Mutating a nanobody against prefoldin subunit 2

The target is prefoldin subunit 2 from Chlorophyta: MSAEKSPAAGNEQAIVQHFQAMRQEVGQIWTKIGELDMERSEHVLVLNAISPLAADRKCFRLIGGVLVERTVGEVLPAVTRNKEGLEQVIAKLTEQLEAKKKDMAEFQTKYNIRIKGEDGQDQQVASSSKAPQGVLVQ

The starting nanobody is: QVQLQESGGGLVQAGGSLRLSCAASGTIFSDSIMGWYRQAPGKEREFVATIESDGITNYADSVKGRFTISRDNAKNTVYLQMNSLKPEDTAVYYCAVLPLDDPIKIYWGQGTQVTVSS

Predicted complex (target, then binder):
Amino acid sequence: MSAEKSPAAGNEQAIVQHFQAMRQEVGQIWTKIGELDMERSEHVLVLNAISPLAADRKCFRLIGGVLVERTVGEVLPAVTRNKEGLEQVIAKLTEQLEAKKKDMAEFQTKYNIRIKGEDGQDQQVASSSKAPQGVLVQ
Amino acid sequence: QVQLQESGGGLVQAGGSLRLSCAASGTIFSDSIMGWYRQAPGKEREFVATIESDGITNYADSVKGRFTISRDNAKNTVYLQMNSLKPEDTAVYYCAVLPLDDPIKIYWGQGTQVTVSS
């Protein structure tokens, strides 16, 4: 495998930087999904606790920093809608995560990118690429 | 600033019984739901039982007829009597308080391990 079609060092460095940006974006999406899933699970636990209460039972919420007196009958639908909203955002982010992972894998294969030390294979993988270039990322 | 202290967990044979207790201290709510949740390894925390300040109870289907929740409002303590224990009941059991006279938020204890061997 030869990198001869990339005579400028900037081209190889741009490929590495783009791959690193893809890795960073995947990590950010993964972290966000985890945060939202924790929030979703807390909503589920709240719903389990309040769903059997009488609908006219008094309870309190913070809305815009103001403590507001409500009833369980008012709060149940609101907490349910919030949980469902979180589920929808998580589903969308999960789709984006899978798409970005696929794009990253295709980019890695196209440019024969190797991550030093991750699998213990350095130059061997580069020689089997269809792309004429190999890039080593550390 | 509410602190929850669980006790009573341990190892027990299938078919046996355990009694969990949880004392609340610090900020004391005038109206609250107290309860028990559990979490097995690799699973989400799940509802087990709750009790309102007036004694109305609610149970997960998986524990109905085997578990009994009670509370002593004067002691700010909730109890869970667990009978006819099964290996599937093995989990960390968490005491919980959900105040109704304060913004809705669940407060958790540290958890106590219950292990049911066959």

The site combines a target helix bearing Leu45, Val46, Ala49 and Ile50, a loop bearing Pro52, Leu53 and Arg57, and a strand from Lys58 to Leu62. The binder's framework covers Leu45, its CDR1 and CDR2 meet the loop, and its CDR3 spans helix and strand. Numbering is sequential along each chain. All structures and outcomes here are computed, not measured.

The first step is Asp31Glu + Leu98Trp. Binder Asp31 forms a salt bridge with target Arg57, while binder Leu98 rests against target Val46 and Ile50. The predicted result is a large setback, with no reliable placement of the binder. Tryptophan may be too bulky against the helix, though neither mutation is tested alone.

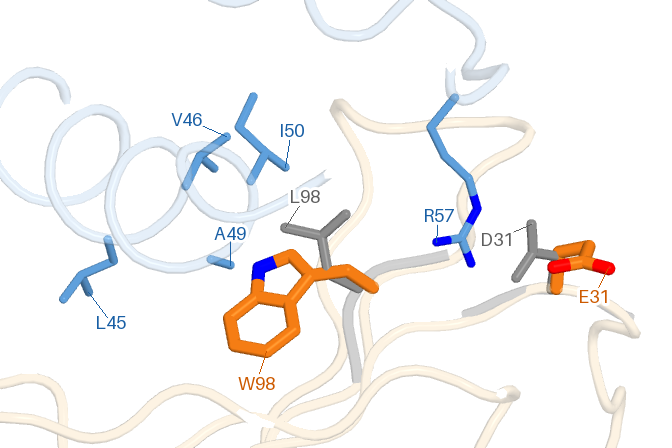
Leu98Trp + Asp31Glu overlaid on the earlier pose, with old side chains gray, new ones orange, and target residues including Val46, Ile50 and Arg57 blue. In every panel, a dashed line is a polar contact in that particular model; the description keeps to bonds found in a majority of the models.

Again from the start comes Ser53Thr + Ile104Phe. Binder Ser53 grazes target Arg57, and binder Ile104 touches target Val46 and Cys59 while pairing backbones with Phe60. Given these mutations, the model expects much weaker binding. No convincing complex emerges, so there are no contacts to explain why.

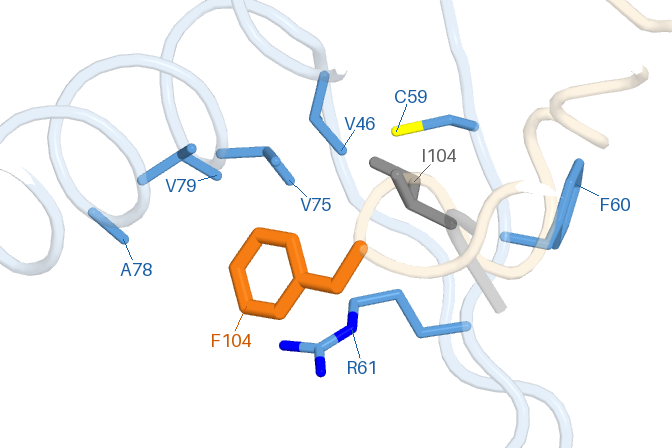
Ile104Phe with target Val46, Cys59 and Phe60.

Consider Glu52Asp + Leu100Gln, at binder positions that both contact target Leu53 and Arg57, the glutamate making a salt bridge to the arginine. Predicted binding falls sharply, and the pose is unresolved. A shorter acid might not reach, or position 100 may need a more hydrophobic side chain.

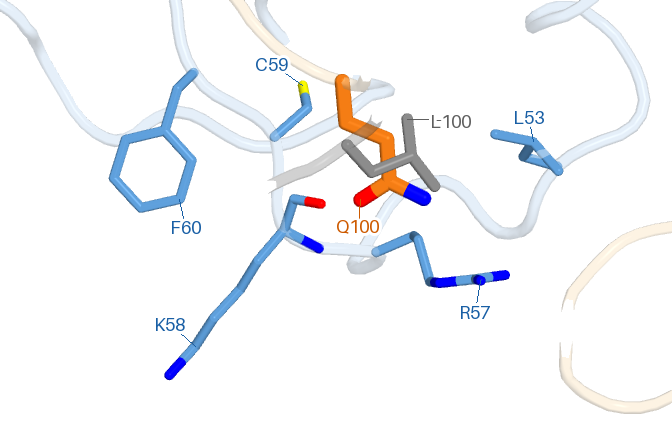
Leu100Gln overlaid on the earlier pose, with target Leu53, Arg57 and Cys59.

Glu52Gln + Leu100Tyr + Asp101Val changes the same two residues plus binder Asp101, which brushes target Phe60. In sum, the prediction is about neutral, and the starting design stays. Binder Gln52 loses the salt bridge, but Tyr100 hydrogen-bonds to target Arg57 and pairs backbones with Phe60. In the shifted pose, binder Asp102 gains a salt bridge to target Arg61 while other CDR3 packing is lost, so gains and losses plausibly cancel.

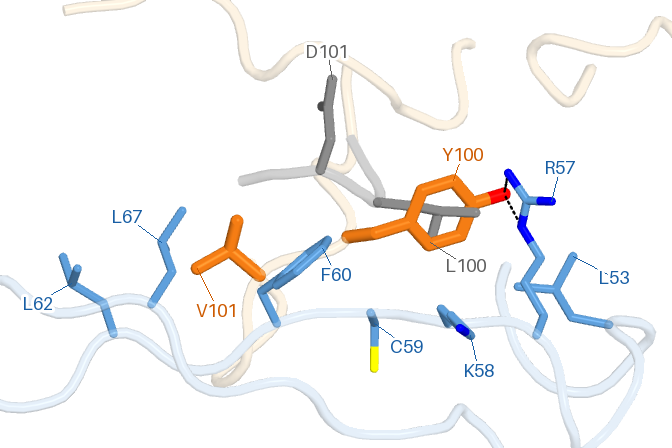
Leu100Tyr + Asp101Val with target Leu53, Arg57, Phe60 and Leu67.

In Leu98Trp + Asp102Glu, the binder's original leucine lies on target Val46 and Ile50, and its aspartate only skims Phe60. The model expects greatly diminished binding and cannot settle on a pose. The recurrence of Trp98 strengthens the suspicion of crowding.

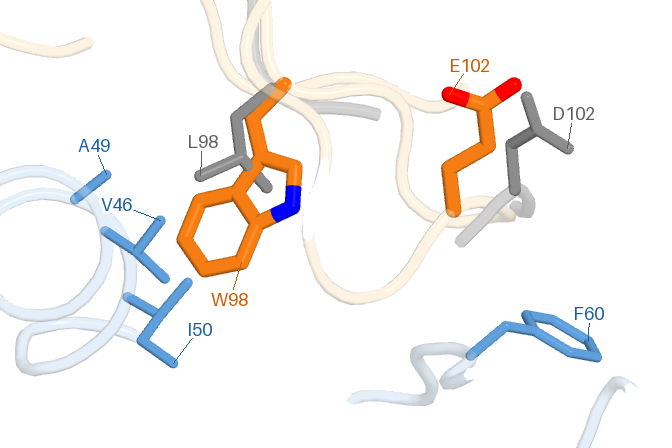
Leu98Trp + Asp102Glu overlaid on the earlier pose, with target Val46, Ile50 and Phe60.

Take Asn58Asp + Leu100Ala, where binder Asn58 touches target Pro52 and binder Leu100 covers target Leu53 and Arg57. This pair is predicted to bind far worse, without a dependable pose. Alanine gives up most of leucine's packing surface, and a charge beside the proline may also be costly.

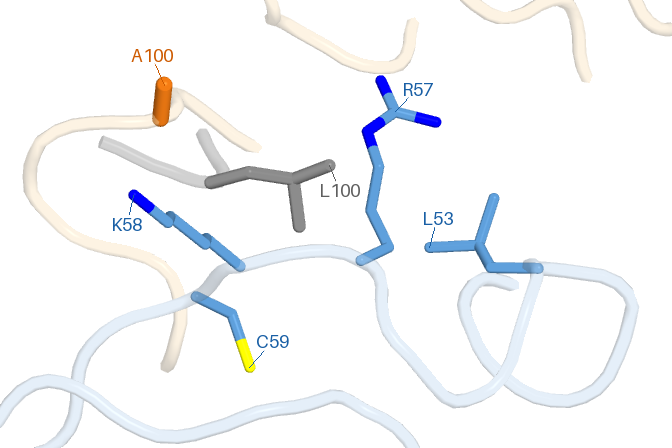
Leu100Ala overlaid on the earlier pose, with target Leu53 and Arg57.

Glu52Phe + Leu98Trp replaces a salt-bridge partner of target Arg57 and the leucine over target Val46 and Ile50. The computed outcome is a large setback, again with no trustworthy complex. Every variant carrying Trp98 fares badly, although Phe52 could contribute by removing a polar partner for the arginine.

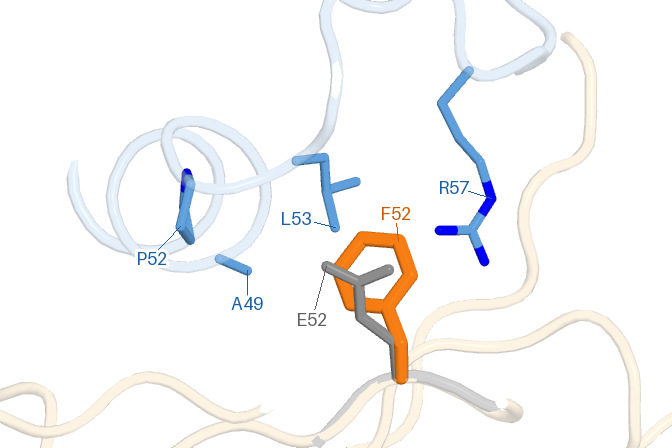
Glu52Phe overlaid on the earlier pose, with target Pro52, Leu53 and Arg57.

Next is Glu52Gln + Asn58Val + Ile104Pro. The binder's glutamate and asparagine face the target loop, and its isoleucine contacts target Val46, Cys59 and Phe60. The model expects improved binding, making this the best design so far. The pose shifts: binder Gln52 hydrogen-bonds to target Arg57, binder Val58 covers target Pro52 and Leu53, and binder Pro104 meets target His43, Val46 and Val79. Arg57 also trades its salt bridge with binder Asp31 for one with Asp54. Valine plausibly suits the nonpolar part of the loop, but the credit cannot be divided.

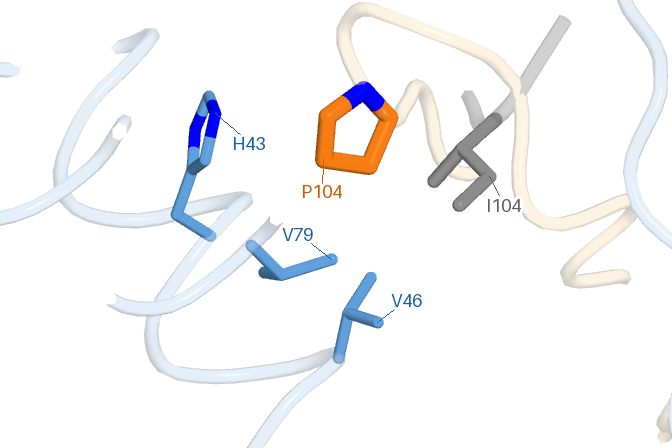
Ile104Pro with target His43, Val46 and Val79, the old binder overlaid on the new pose.

On that design, consider Asp101Val + Pro104Ile. Binder Asp101 now lies against target Leu62, and the proline against His43, Val46 and Val79. Predicted binding improves, and both mutations carry forward. The binder moves again, placing Val101 on target Phe60 and the restored Ile104 on target Val46, Ile50 and Val75. More hydrophobic coverage of helix and strand is a likely reason.

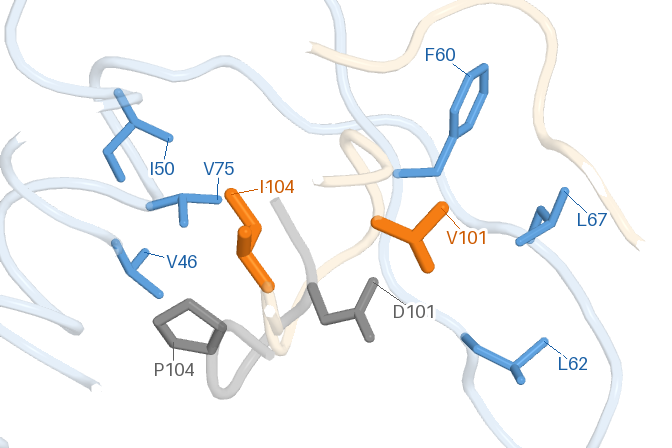
Pro104Ile + Asp101Val with target Val46, Ile50, Phe60 and Val75, the old binder overlaid on the new pose.

Leu100Tyr + Ile104Phe follows. Binder Leu100 touches target Leu53, Arg57 and Cys59 and pairs backbones with Phe60, while Ile104 has the contacts just described. The prediction amounts to an improvement, and this becomes the best design so far. In a shifted pose, binder Tyr100 lies across target Phe60, Arg61, Leu62 and Leu67, and binder Phe104 across target Glu42, His43 and Val46. In CDR1, Phe29 reaches target Phe60 and Leu67, and Asp31 switches from target Arg57 to Lys58. The rings may suit these broad surfaces, but both appeared earlier without a gain, so their value probably depends on the accompanying residues.

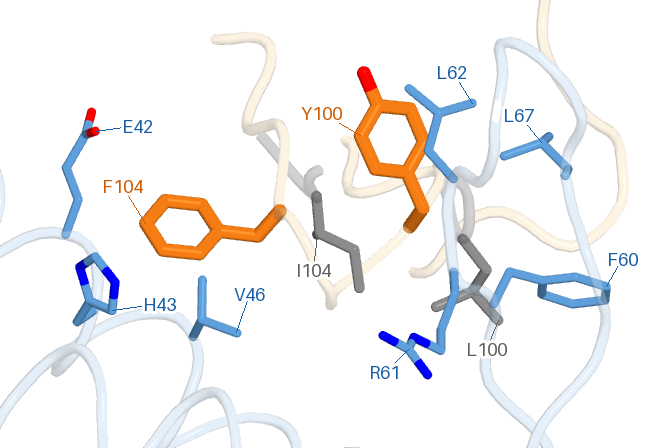
Leu100Tyr + Ile104Phe with target His43, Val46, Phe60 and Leu62, the old binder overlaid on the new pose.

The next step is Val101Gly + Phe104Pro. Binder Val101 now sits among target Val46, Ile50 and Cys59 and makes the backbone bond to Phe60, while Phe104 covers the helix. The model expects far weaker binding and finds no secure placement. Both mutations remove nonpolar surface, and glycine may also loosen CDR3.

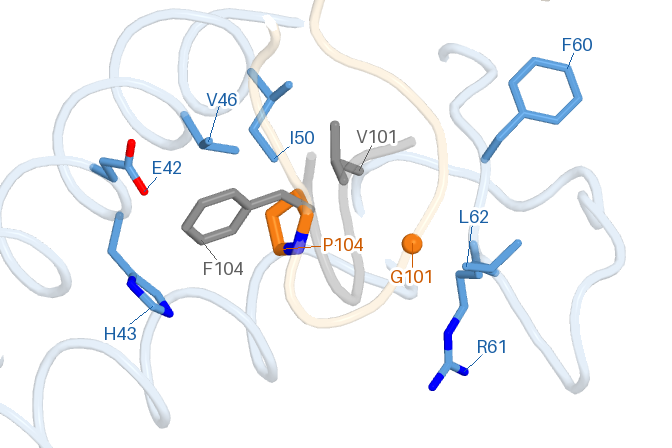
Val101Gly + Phe104Pro overlaid on the earlier pose, with target His43, Val46, Ile50 and Phe60.

Now take Phe29Val + Val101Ile, changing the binder's ring on target Phe60 and Leu67 and its valine between helix and strand. Predicted binding is much worse, with no clear pose. The ring may be missed, or even one extra carbon may crowd position 101.

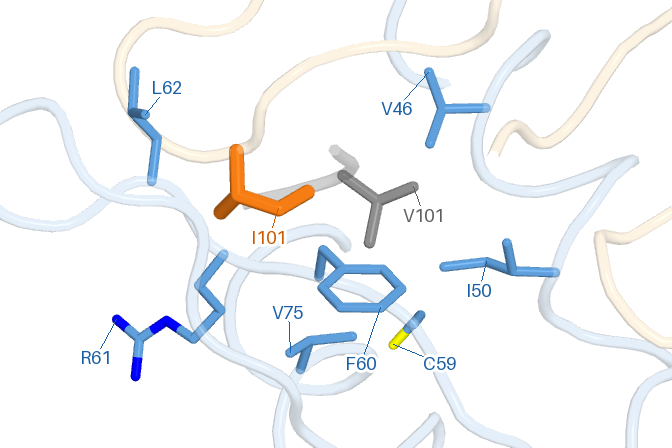
Val101Ile overlaid on the earlier pose, with target Val46, Ile50 and Cys59.

Gln52Trp + Val101Arg alters that same valine and binder Gln52, which hydrogen-bonds to target Arg57 and the Lys58 backbone. The modelled result is a large setback, and the binder's position is uncertain. Arginine would bring a long, charged side chain into a hydrophobic spot, and tryptophan probably cannot keep glutamine's bonds.

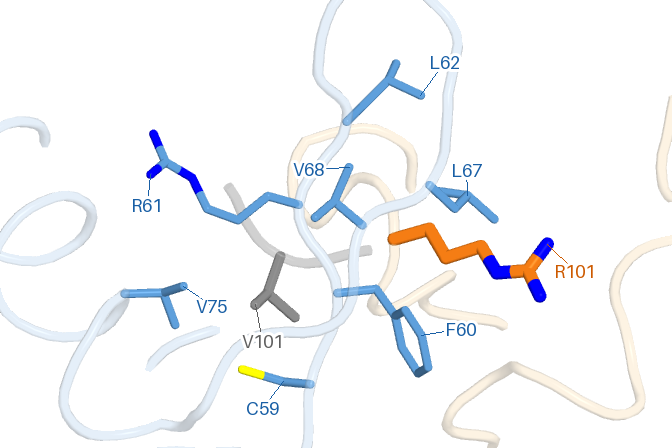
Val101Arg overlaid on the earlier pose, with target Cys59, Phe60, Arg61 and Leu62.

With Asp31Asn + Ile106Arg, the binder changes an acid that pairs with target Lys58 and touches Phe60, and an isoleucine resting on target Val46. Expected binding drops steeply, and no credible pose remains. Losing the salt bridge or putting charge against the valine could each be responsible.

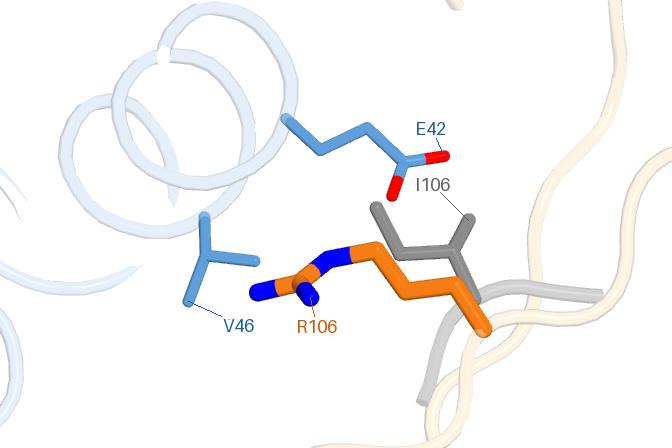
Ile106Arg overlaid on the earlier pose, with target Glu42 and Val46.

Consider Ser53Tyr + Asp102Glu. Binder Ser53 scarcely reaches target Lys58, whereas binder Asp102 forms a salt bridge with target Arg61, touches Val75 and pairs backbones with Leu62. The pair is predicted to worsen binding and is not kept. Binder Tyr53 finds no lasting contact, and Glu102 retains both polar interactions while exchanging target Val75 for Val79. These contacts do not readily explain the decline.

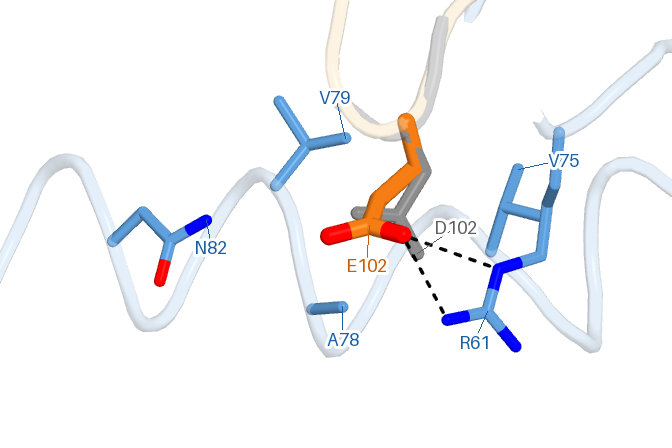
Asp102Glu with target Arg61, Val75 and Val79.

The best design overall comes from the tenth step and carries Glu52Gln + Asn58Val + Leu100Tyr + Asp101Val + Ile104Phe. It is predicted to bind far better than the start, with moderate confidence in the modelled interface.

Its sequence is: QVQLQESGGGLVQAGGSLRLSCAASGTIFSDSIMGWYRQAPGKEREFVATIQSDGITVYADSVKGRFTISRDNAKNTVYLQMNSLKPEDTAVYYCAVLPYVDPFKIYWGQGTQVTVSS

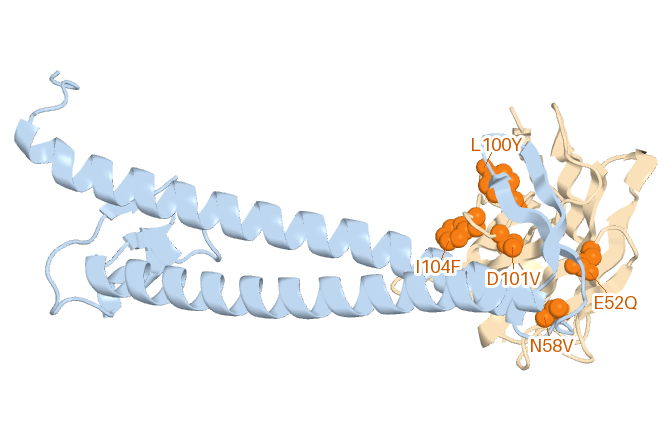
The final complex, with the target pale blue, the binder pale orange and side chains that differ from the start as orange spheres.

The predictions favor a CDR3 that pairs backbones with target Phe60 and Leu62 and sets a compact valine at 101 between helix and strand. Around it, they favor aromatics together at 100 and 104, aspartate at 102 facing target Arg61, and a nonpolar residue at 106. At the target loop, the preferred binder offers a hydrogen-bonding glutamine at 52, an acid at 54 and a small hydrophobic side chain at 58. Binder Phe29 and Asp31 add packing and a salt bridge along the strand, while framework Tyr37, Arg45 and Trp108, never varied, cover target Leu45.

The predictions disfavor tryptophan at binder position 98, alanine or glutamine at 100, glycine or anything bulkier than valine tried at 101, aromatics at 52 and arginine at 106. Each was tested alongside another mutation, so these cautions are inferences from combinations.